Scientist: The target is primosomal replication protein N from Taylorella: MNIVRLDGVIVEASEIRYSPAQVPILDLILEHSSELDLKHSKRKLNFKIMAQASNSLAEEISKITIGTKLEVTGFLSETRKNSSKLRLLIQSFKKI

The starting nanobody, numbered sequentially along its chain, is: QVQLVESGGGSVQAGGSLRLSCAASGRTSTIKISAWFRQAPGKERENVAVIGISTGNAYYAESVKGRFTISRDNAKNTVYLQMNSLKPEDTAVYYCAASKRGYYMSIEASYYDYWGQGTQVTVSS

Predicted structure:
């Protein structure tokens, strides 16, 4: 099971590029901020994550203003072979 | 290195227009994107607009969309911000910024390597 649901602000976005198979690809940096209520403490989370959209999602998201908050669902994948550096591959989103 | 100098700031009544210029000198061929930021008293510096130097593609903050236009003249190494329908809320020091990185269009100040000294824009009601 590899499913991630996350909200984040688009803080960086590439232009659309094309894979060798001519698939449109959009690279993003999403910034997540939240506060978790742990039983006897609160923990503030703030982090950035590399994300990627492809095909029609790339085209849809490329029209969204940078600075917009999205809720995304997708899965984690390595950025290259044998790397612990990860990327969120977006399968769906909505503006929030 | 790169030096950025803003000009065109001043005072104007609400509804008026101003055009800011940002002249780049030095190793200007290394610049991939440029941006305008602004900072009002007591507020954090915020992105206003971003432009890709090679592509001319632009992004705008929601608060200025439809009123402001960022543009560039690569022959003059100059980036412009045309500000129309100005509001008192637009009162701030405006900063030009540039980055050697160009993969992302970024609203994050930390993405930008070079900064101008700023030019004051004051919009009276």
């Amino acid at each position: 099971m590899n499913i991630v649901r996350l909200d984040g602000v688009i803080v960086e976005a590439s232009e659309i590029r094309y894979s060798p198979a001519q698939v449109p690809i959009l690279d993003l940096i999403l910034e997540h901020s939240s506060e978790l209520d742990l039983k006897h403490s609160k923990r503030k989370l703030n982090f950035k994550i590399m994300a990627q959209a492809s095909n029609s999602l790339a085209e849809e998201i490329s029209k969204i203003t940078i600075g917009t908050k999205l809720e995304v669902t997708g899965f984690l994948s390595e950025t290259r072979k044998n790397s612990s550096k990860l990327r969120l591959l977006i399968q769906s989103f909505k503006k929030i | 290195q790169v030096q950025l100098v803003e000009s065109g700031g001043g005072s104007v009544q609400a509804g008026g227009s101003l055009r800011l210029s940002c002249a780049a000198s030095g190793r200007t061929s290394t610049i991939k994107i440029s941006a305008w930021f602004r900072q009002a008293p007591g507020k954090e510096r915020e992105n206003v607009a971003v432009i890709g130097i090679s592509t001319g593609n632009a992004y705008y903050a929601e608060s200025v969309k439809g009123r402001f236009t960022i543009s560039r003249d690569n022959a003059k190494n100059t980036v412009y911000l045309q500000m129309n329908s100005l509001k008192p809320e637009d009162t701030a020091v405006y900063y030009c910024a540039a980055s050697k990185r160009g993969y992302y269009m970024s609203i994050e100040a930390s993405y930008y390597d070079y900064w101008g000294q700023g030019t004051q824009v004051t919009v009276s009601s």

Colleague: All structures and binding outcomes here are computed predictions, not measurements.

Scientist: In the binder's CDR3, Y103 rests against target S14 and D27 and hydrogen-bonds to R17 and D27. How does Y103->W look for binding?

Colleague: Poor; predicted binding deteriorates sharply, with no reliable pose. Tryptophan is bulkier and lacks the hydroxyl that probably makes those bonds.

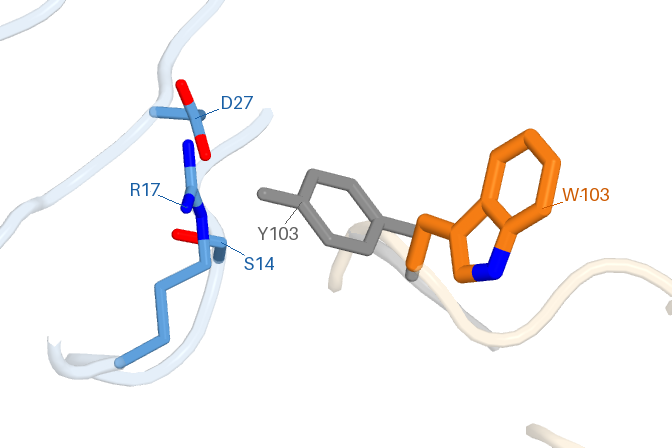
Y103->W beside target S14, R17 and D27, with the old side chain gray, the new one orange and target residues blue. These views use one predicted model apiece and draw its polar contacts as dashes; the text follows the consensus of the predictions, so the two can differ.

Scientist: Binder S106, in CDR3, touches and hydrogen-bonds to target E12. What happens to binding in the S106->W variant?

Colleague: It likely goes far down. The binder's placement becomes uncertain, perhaps because an indole cannot fit where serine sits.

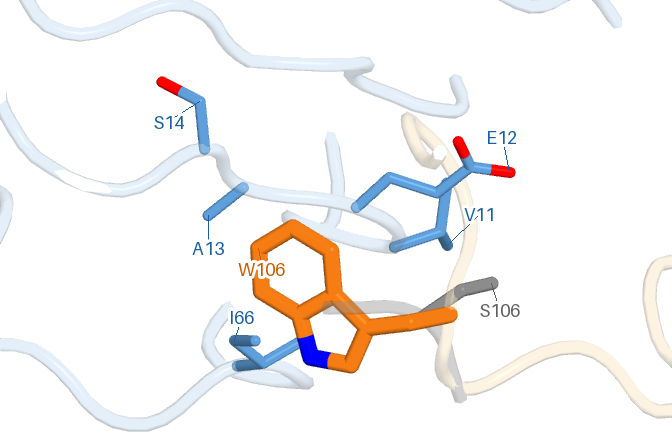
S106->W, overlaid on the baseline pose, near target V11, E12 and I66.

Scientist: Binder S106 and its CDR3 neighbor Y111 both touch target E12. Would S106->K with Y111->L strengthen the binder's grip?

Colleague: No, the pair weakens the predicted grip and leaves no dependable pose. Lysine could complement E12's charge, but its length or the loss of Y111's ring may cost more.

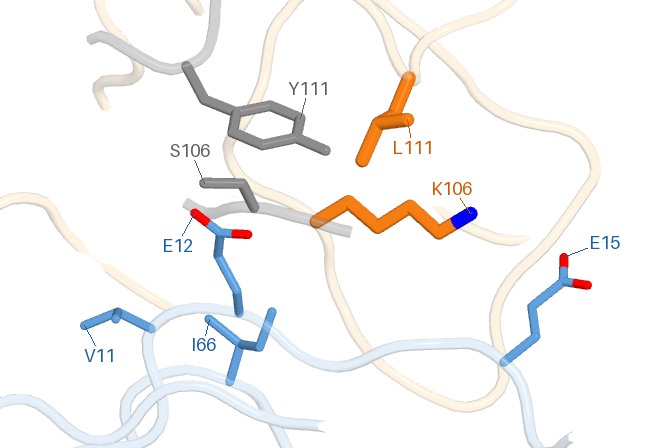
S106->K and Y111->L near target V11, E12, E15 and I66.

Scientist: Back to binder Y103, which bonds to target R17 and D27. What happens if we go with Y103->D?

Colleague: Modelled binding gets much weaker, and the contacts are unresolved. Aspartate probably falls short of tyrosine's reach and may repel D27.

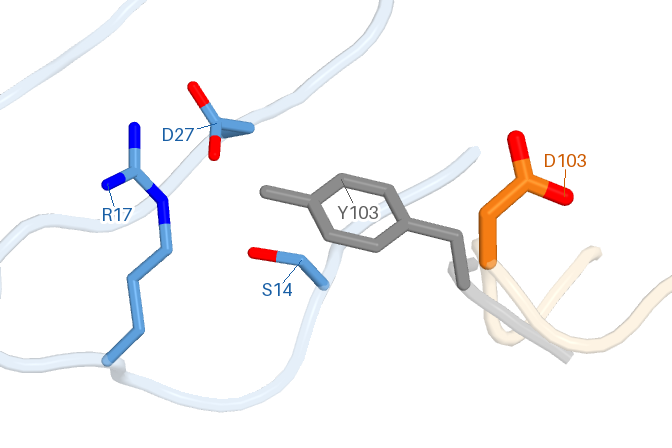
Y103->D with target S14, R17 and D27.

Scientist: Binder T30 in CDR1 has no lasting target contact, while N57 in CDR2 hydrogen-bonds to target E15. Any binding benefit from T30->I with N57->R?

Colleague: No predicted benefit, no harm, so the baseline stays. I30 makes no stable contact either, and R57 lies against E15 in a salt bridge. Trading one polar interaction for another may gain little.

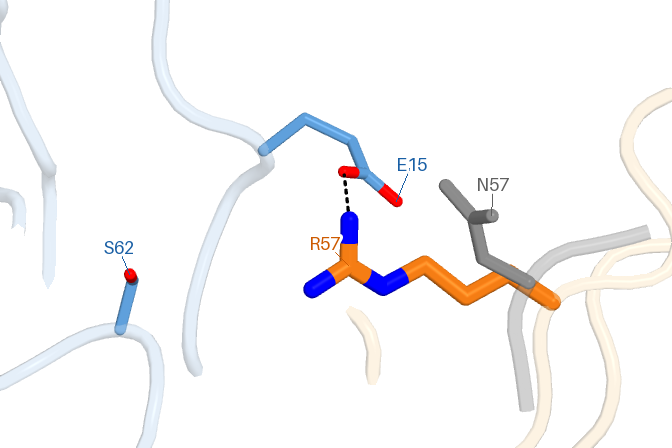
N57->R with target E15 and S62.

Scientist: Binder Y104, in CDR3, lies across target E12, A13, S14, D27, L28 and I29. How does Y104->V look?

Colleague: Poor; computed binding deteriorates greatly, and no clear pose emerges. Valine seems too small to cover that patch.

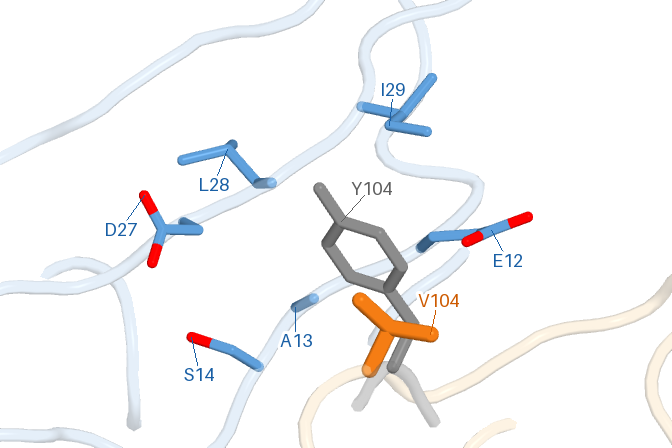
Y104->V against target E12 to S14 and D27 to I29.

Scientist: Binder S106 again, the hydrogen-bond partner of target E12. What happens in the S106->H variant?

Colleague: Binding likely drops steeply, with no trustworthy placement. Histidine can hydrogen-bond, but its ring may crowd the site.

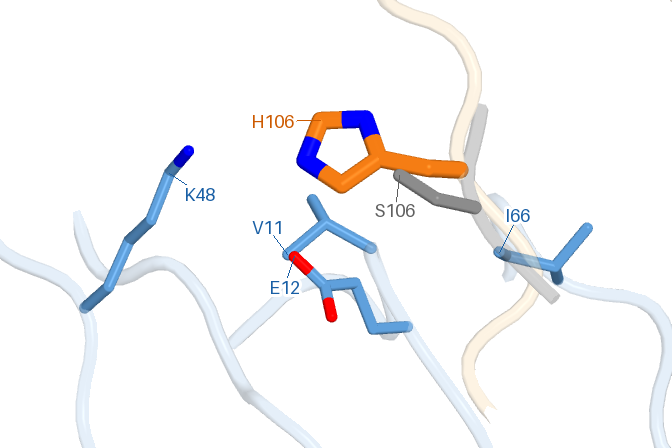
S106->H near target V11, E12, K48 and I66.

Scientist: Binder I107, in CDR3, pairs its backbone with target V11 and nestles against V11 and I66. Would I107->R strengthen the grip?

Colleague: No, it is expected to weaken it severely. The pose is uncertain; a long, charged side chain presumably suits those hydrophobic residues poorly.

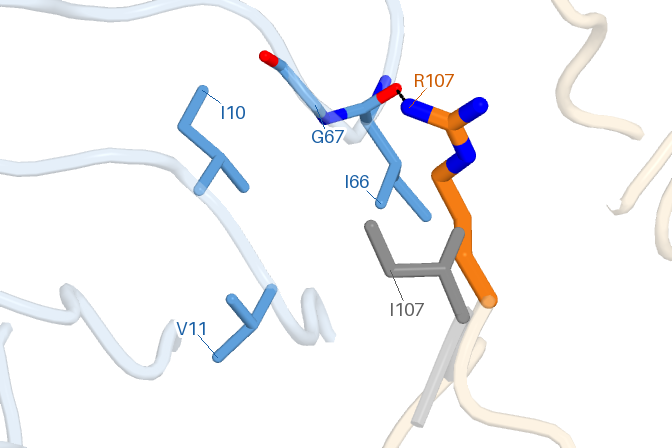
I107->R near target I10, V11, I66 and G67.

Scientist: Binder Y104 covers the target patch around A13 and I29, and Y111 leans on target E12. What happens if we go with Y104->G and Y111->K?

Colleague: Predicted binding gets far weaker, without a settled pose. Losing both rings probably strips away packing, though this step cannot apportion the damage.

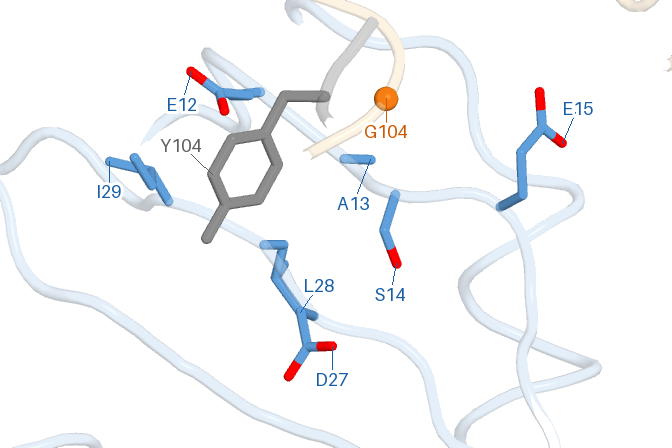
Y104->G with target E12 to E15 and D27 to I29.

Scientist: Binder Y103 and Y104 both contact target S14 and D27. Any benefit from Y103->Q with Y104->R?

Colleague: None. The pair is a major predicted liability, and its contacts cannot be assigned. Flexible polar chains may be poor substitutes for flat rings.

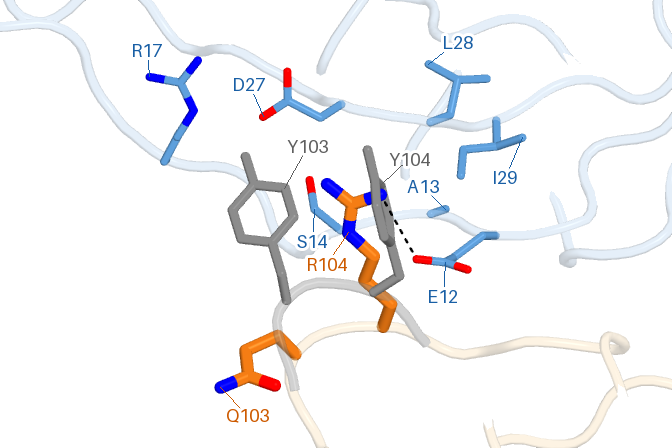
Y103->Q and Y104->R near target S14, R17, D27 and I29.

Scientist: Binder Y104 and S106 share target E12 as a partner. How does Y104->L with S106->N look?

Colleague: Poor; modelled binding deteriorates heavily, and the pose is unreliable. Leucine may cover less surface, or asparagine may disturb the bond to E12, or both.

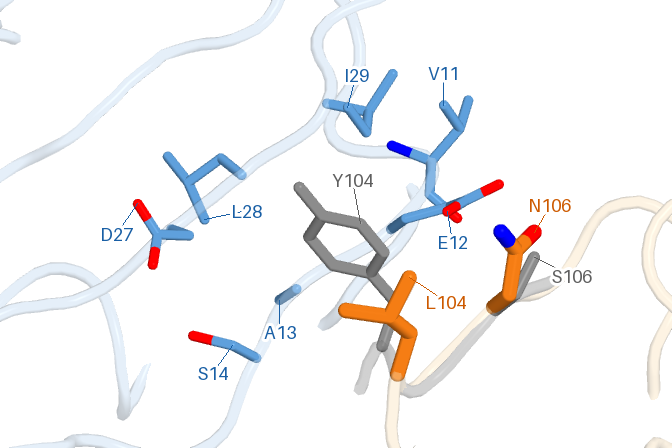
Y104->L and S106->N, overlaid on the baseline pose, near target V11 to S14 and D27 to I29.

Scientist: Binder E108, in CDR3, touches target V11 and salt-bridges to K48, close to the target's negative E31. What happens in the E108->L variant?

Colleague: Binding likely goes up, and this becomes the baseline. L108 fits against target V11, E12 and K48. Nonpolar packing and relief from repulsion by E31 plausibly outweigh the lost salt bridge.

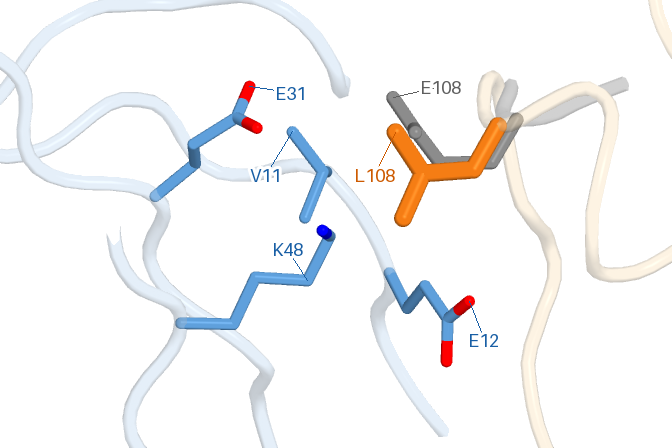
E108->L with target V11, E12, E31 and K48.

Scientist: In this baseline, binder N57 only grazes target E15, and Y104 still covers the patch around A13 and I29. Would N57->R with Y104->F strengthen the grip?

Colleague: Yes, predicted binding strengthens, and both replacements carry forward. R57 presses against E15 and forms a salt bridge, while F104 keeps tyrosine's partners, suggesting the hydroxyl is dispensable. Neither earns the credit alone, especially since N57->R alongside T30->I makes little difference.

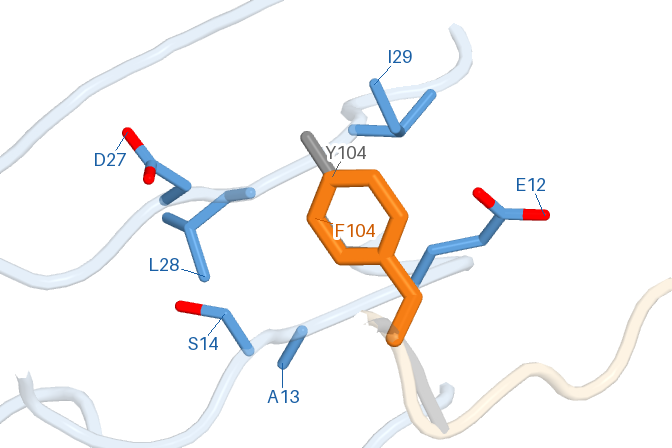
Y104->F against target E12 to S14 and D27 to I29.

Scientist: Binder F104 now spans that same patch. What happens if we go with F104->G?

Colleague: Computed binding gets much weaker, with no credible pose. This replacement removes only that side chain, so its ring appears central to the interface.

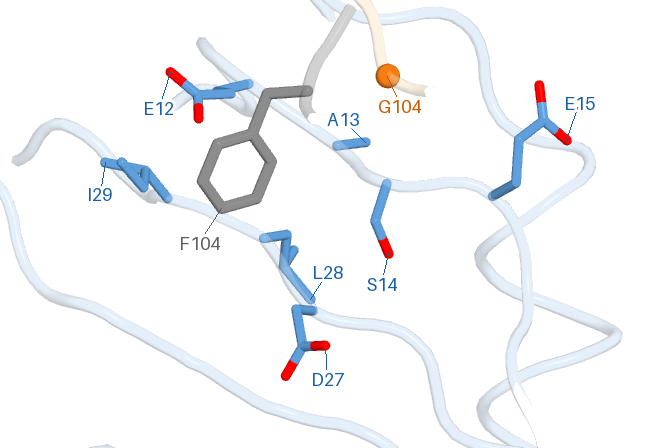
F104->G with target E12 to E15 and D27 to I29.

Scientist: Binder L108 sits against target V11, E12 and K48. Any benefit from L108->F?

Colleague: None. It is a large predicted liability and leaves the placement unclear. Hydrophobicity alone seems insufficient; the rigid ring may be too bulky here.

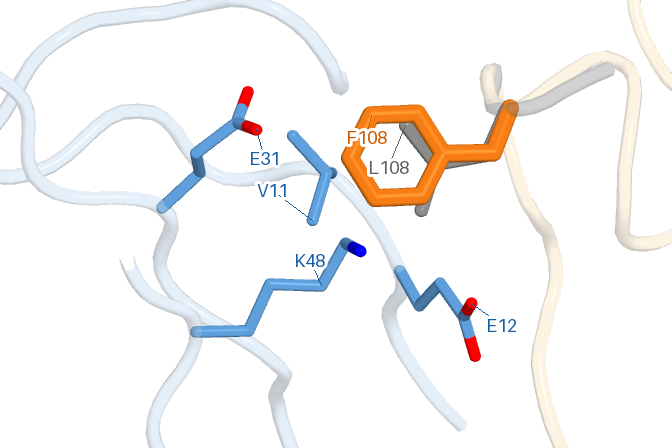
L108->F near target V11, E12, E31 and K48.

Scientist: Binder I107 still has its backbone bond to target V11 and touches V11 and I66. How does I107->V look?

Colleague: Poor; predicted binding deteriorates. V107 keeps the same bond and partners, so the contacts don't explain the loss. Perhaps the shorter side chain fills the space less fully.

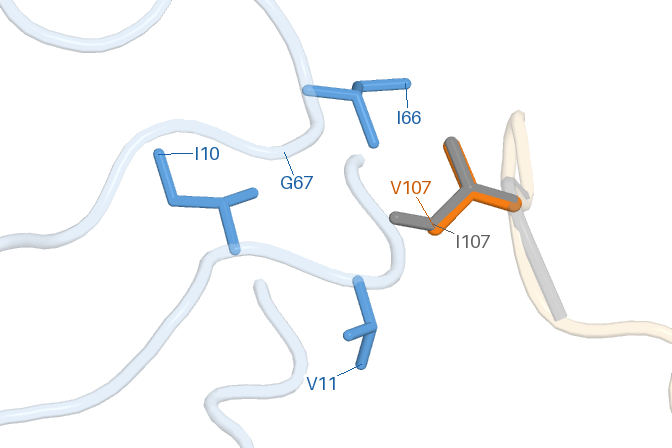
I107->V near target I10, V11, I66 and G67.

Scientist: Binder G52, in CDR2, makes no consistent target contact. What happens in the G52->R variant?

Colleague: Binding likely goes up, and the replacement joins the baseline. R52 reaches target E15, lying against it in a salt bridge. It probably helps by adding a charge partner where glycine offers none.

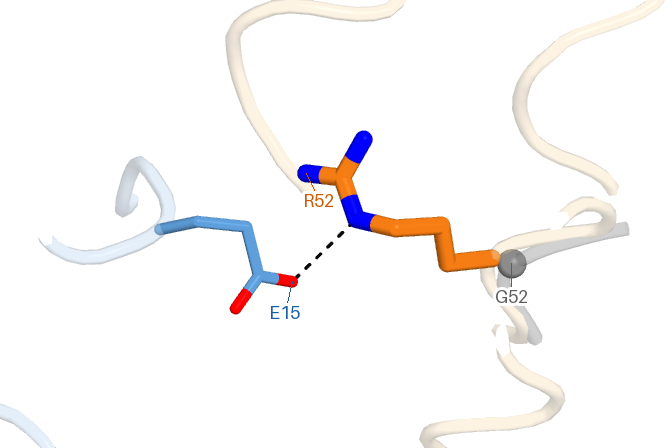
G52->R with target E15.

Scientist: Which design ranks highest overall?

Colleague: The one carrying G52->R, N57->R, Y104->F and E108->L. It is predicted to bind far better than the start, with a confidently modelled interface: QVQLVESGGGSVQAGGSLRLSCAASGRTSTIKISAWFRQAPGKERENVAVIRISTGRAYYAESVKGRFTISRDNAKNTVYLQMNSLKPEDTAVYYCAASKRGYFMSILASYYDYWGQGTQVTVSS

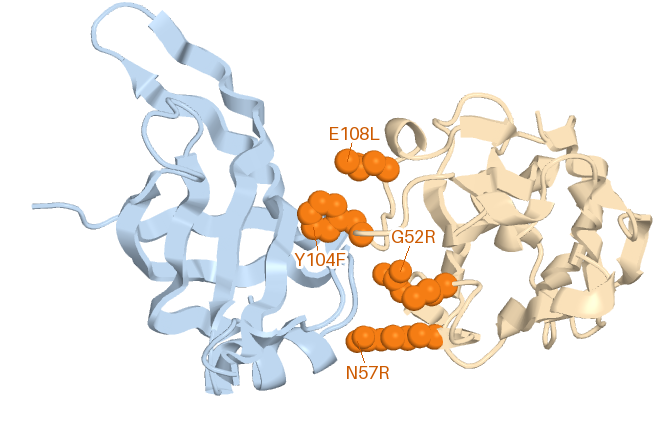
The final complex, with the target pale blue, the binder pale orange and side chains that differ from the start as orange spheres.

Scientist: So what does this target want from a binder?

Colleague: The predictions favor a CDR3 that runs along a target strand, with the backbones of binder M105 and I107 bonded to target A13 and V11. On that loop, they prefer tyrosine at 103 for target R17 and D27, phenylalanine or tyrosine at 104, a small serine at 106 for target E12, isoleucine at 107 and leucine at 108. Binder Y111 also touches target E12, though no step isolates its contribution.

Outside CDR3, they favor positive charge facing target E15, supplied by binder R52 and R57, with clearer evidence for R52. Binder Y59 contacts target T65 and I66, and framework K65 bonds to target T65, but no step varies either.

They argue against larger residues at binder position 106, losing the ring at 104, tryptophan or aspartate at 103, arginine or valine at 107, and an acid or a bulky ring at 108.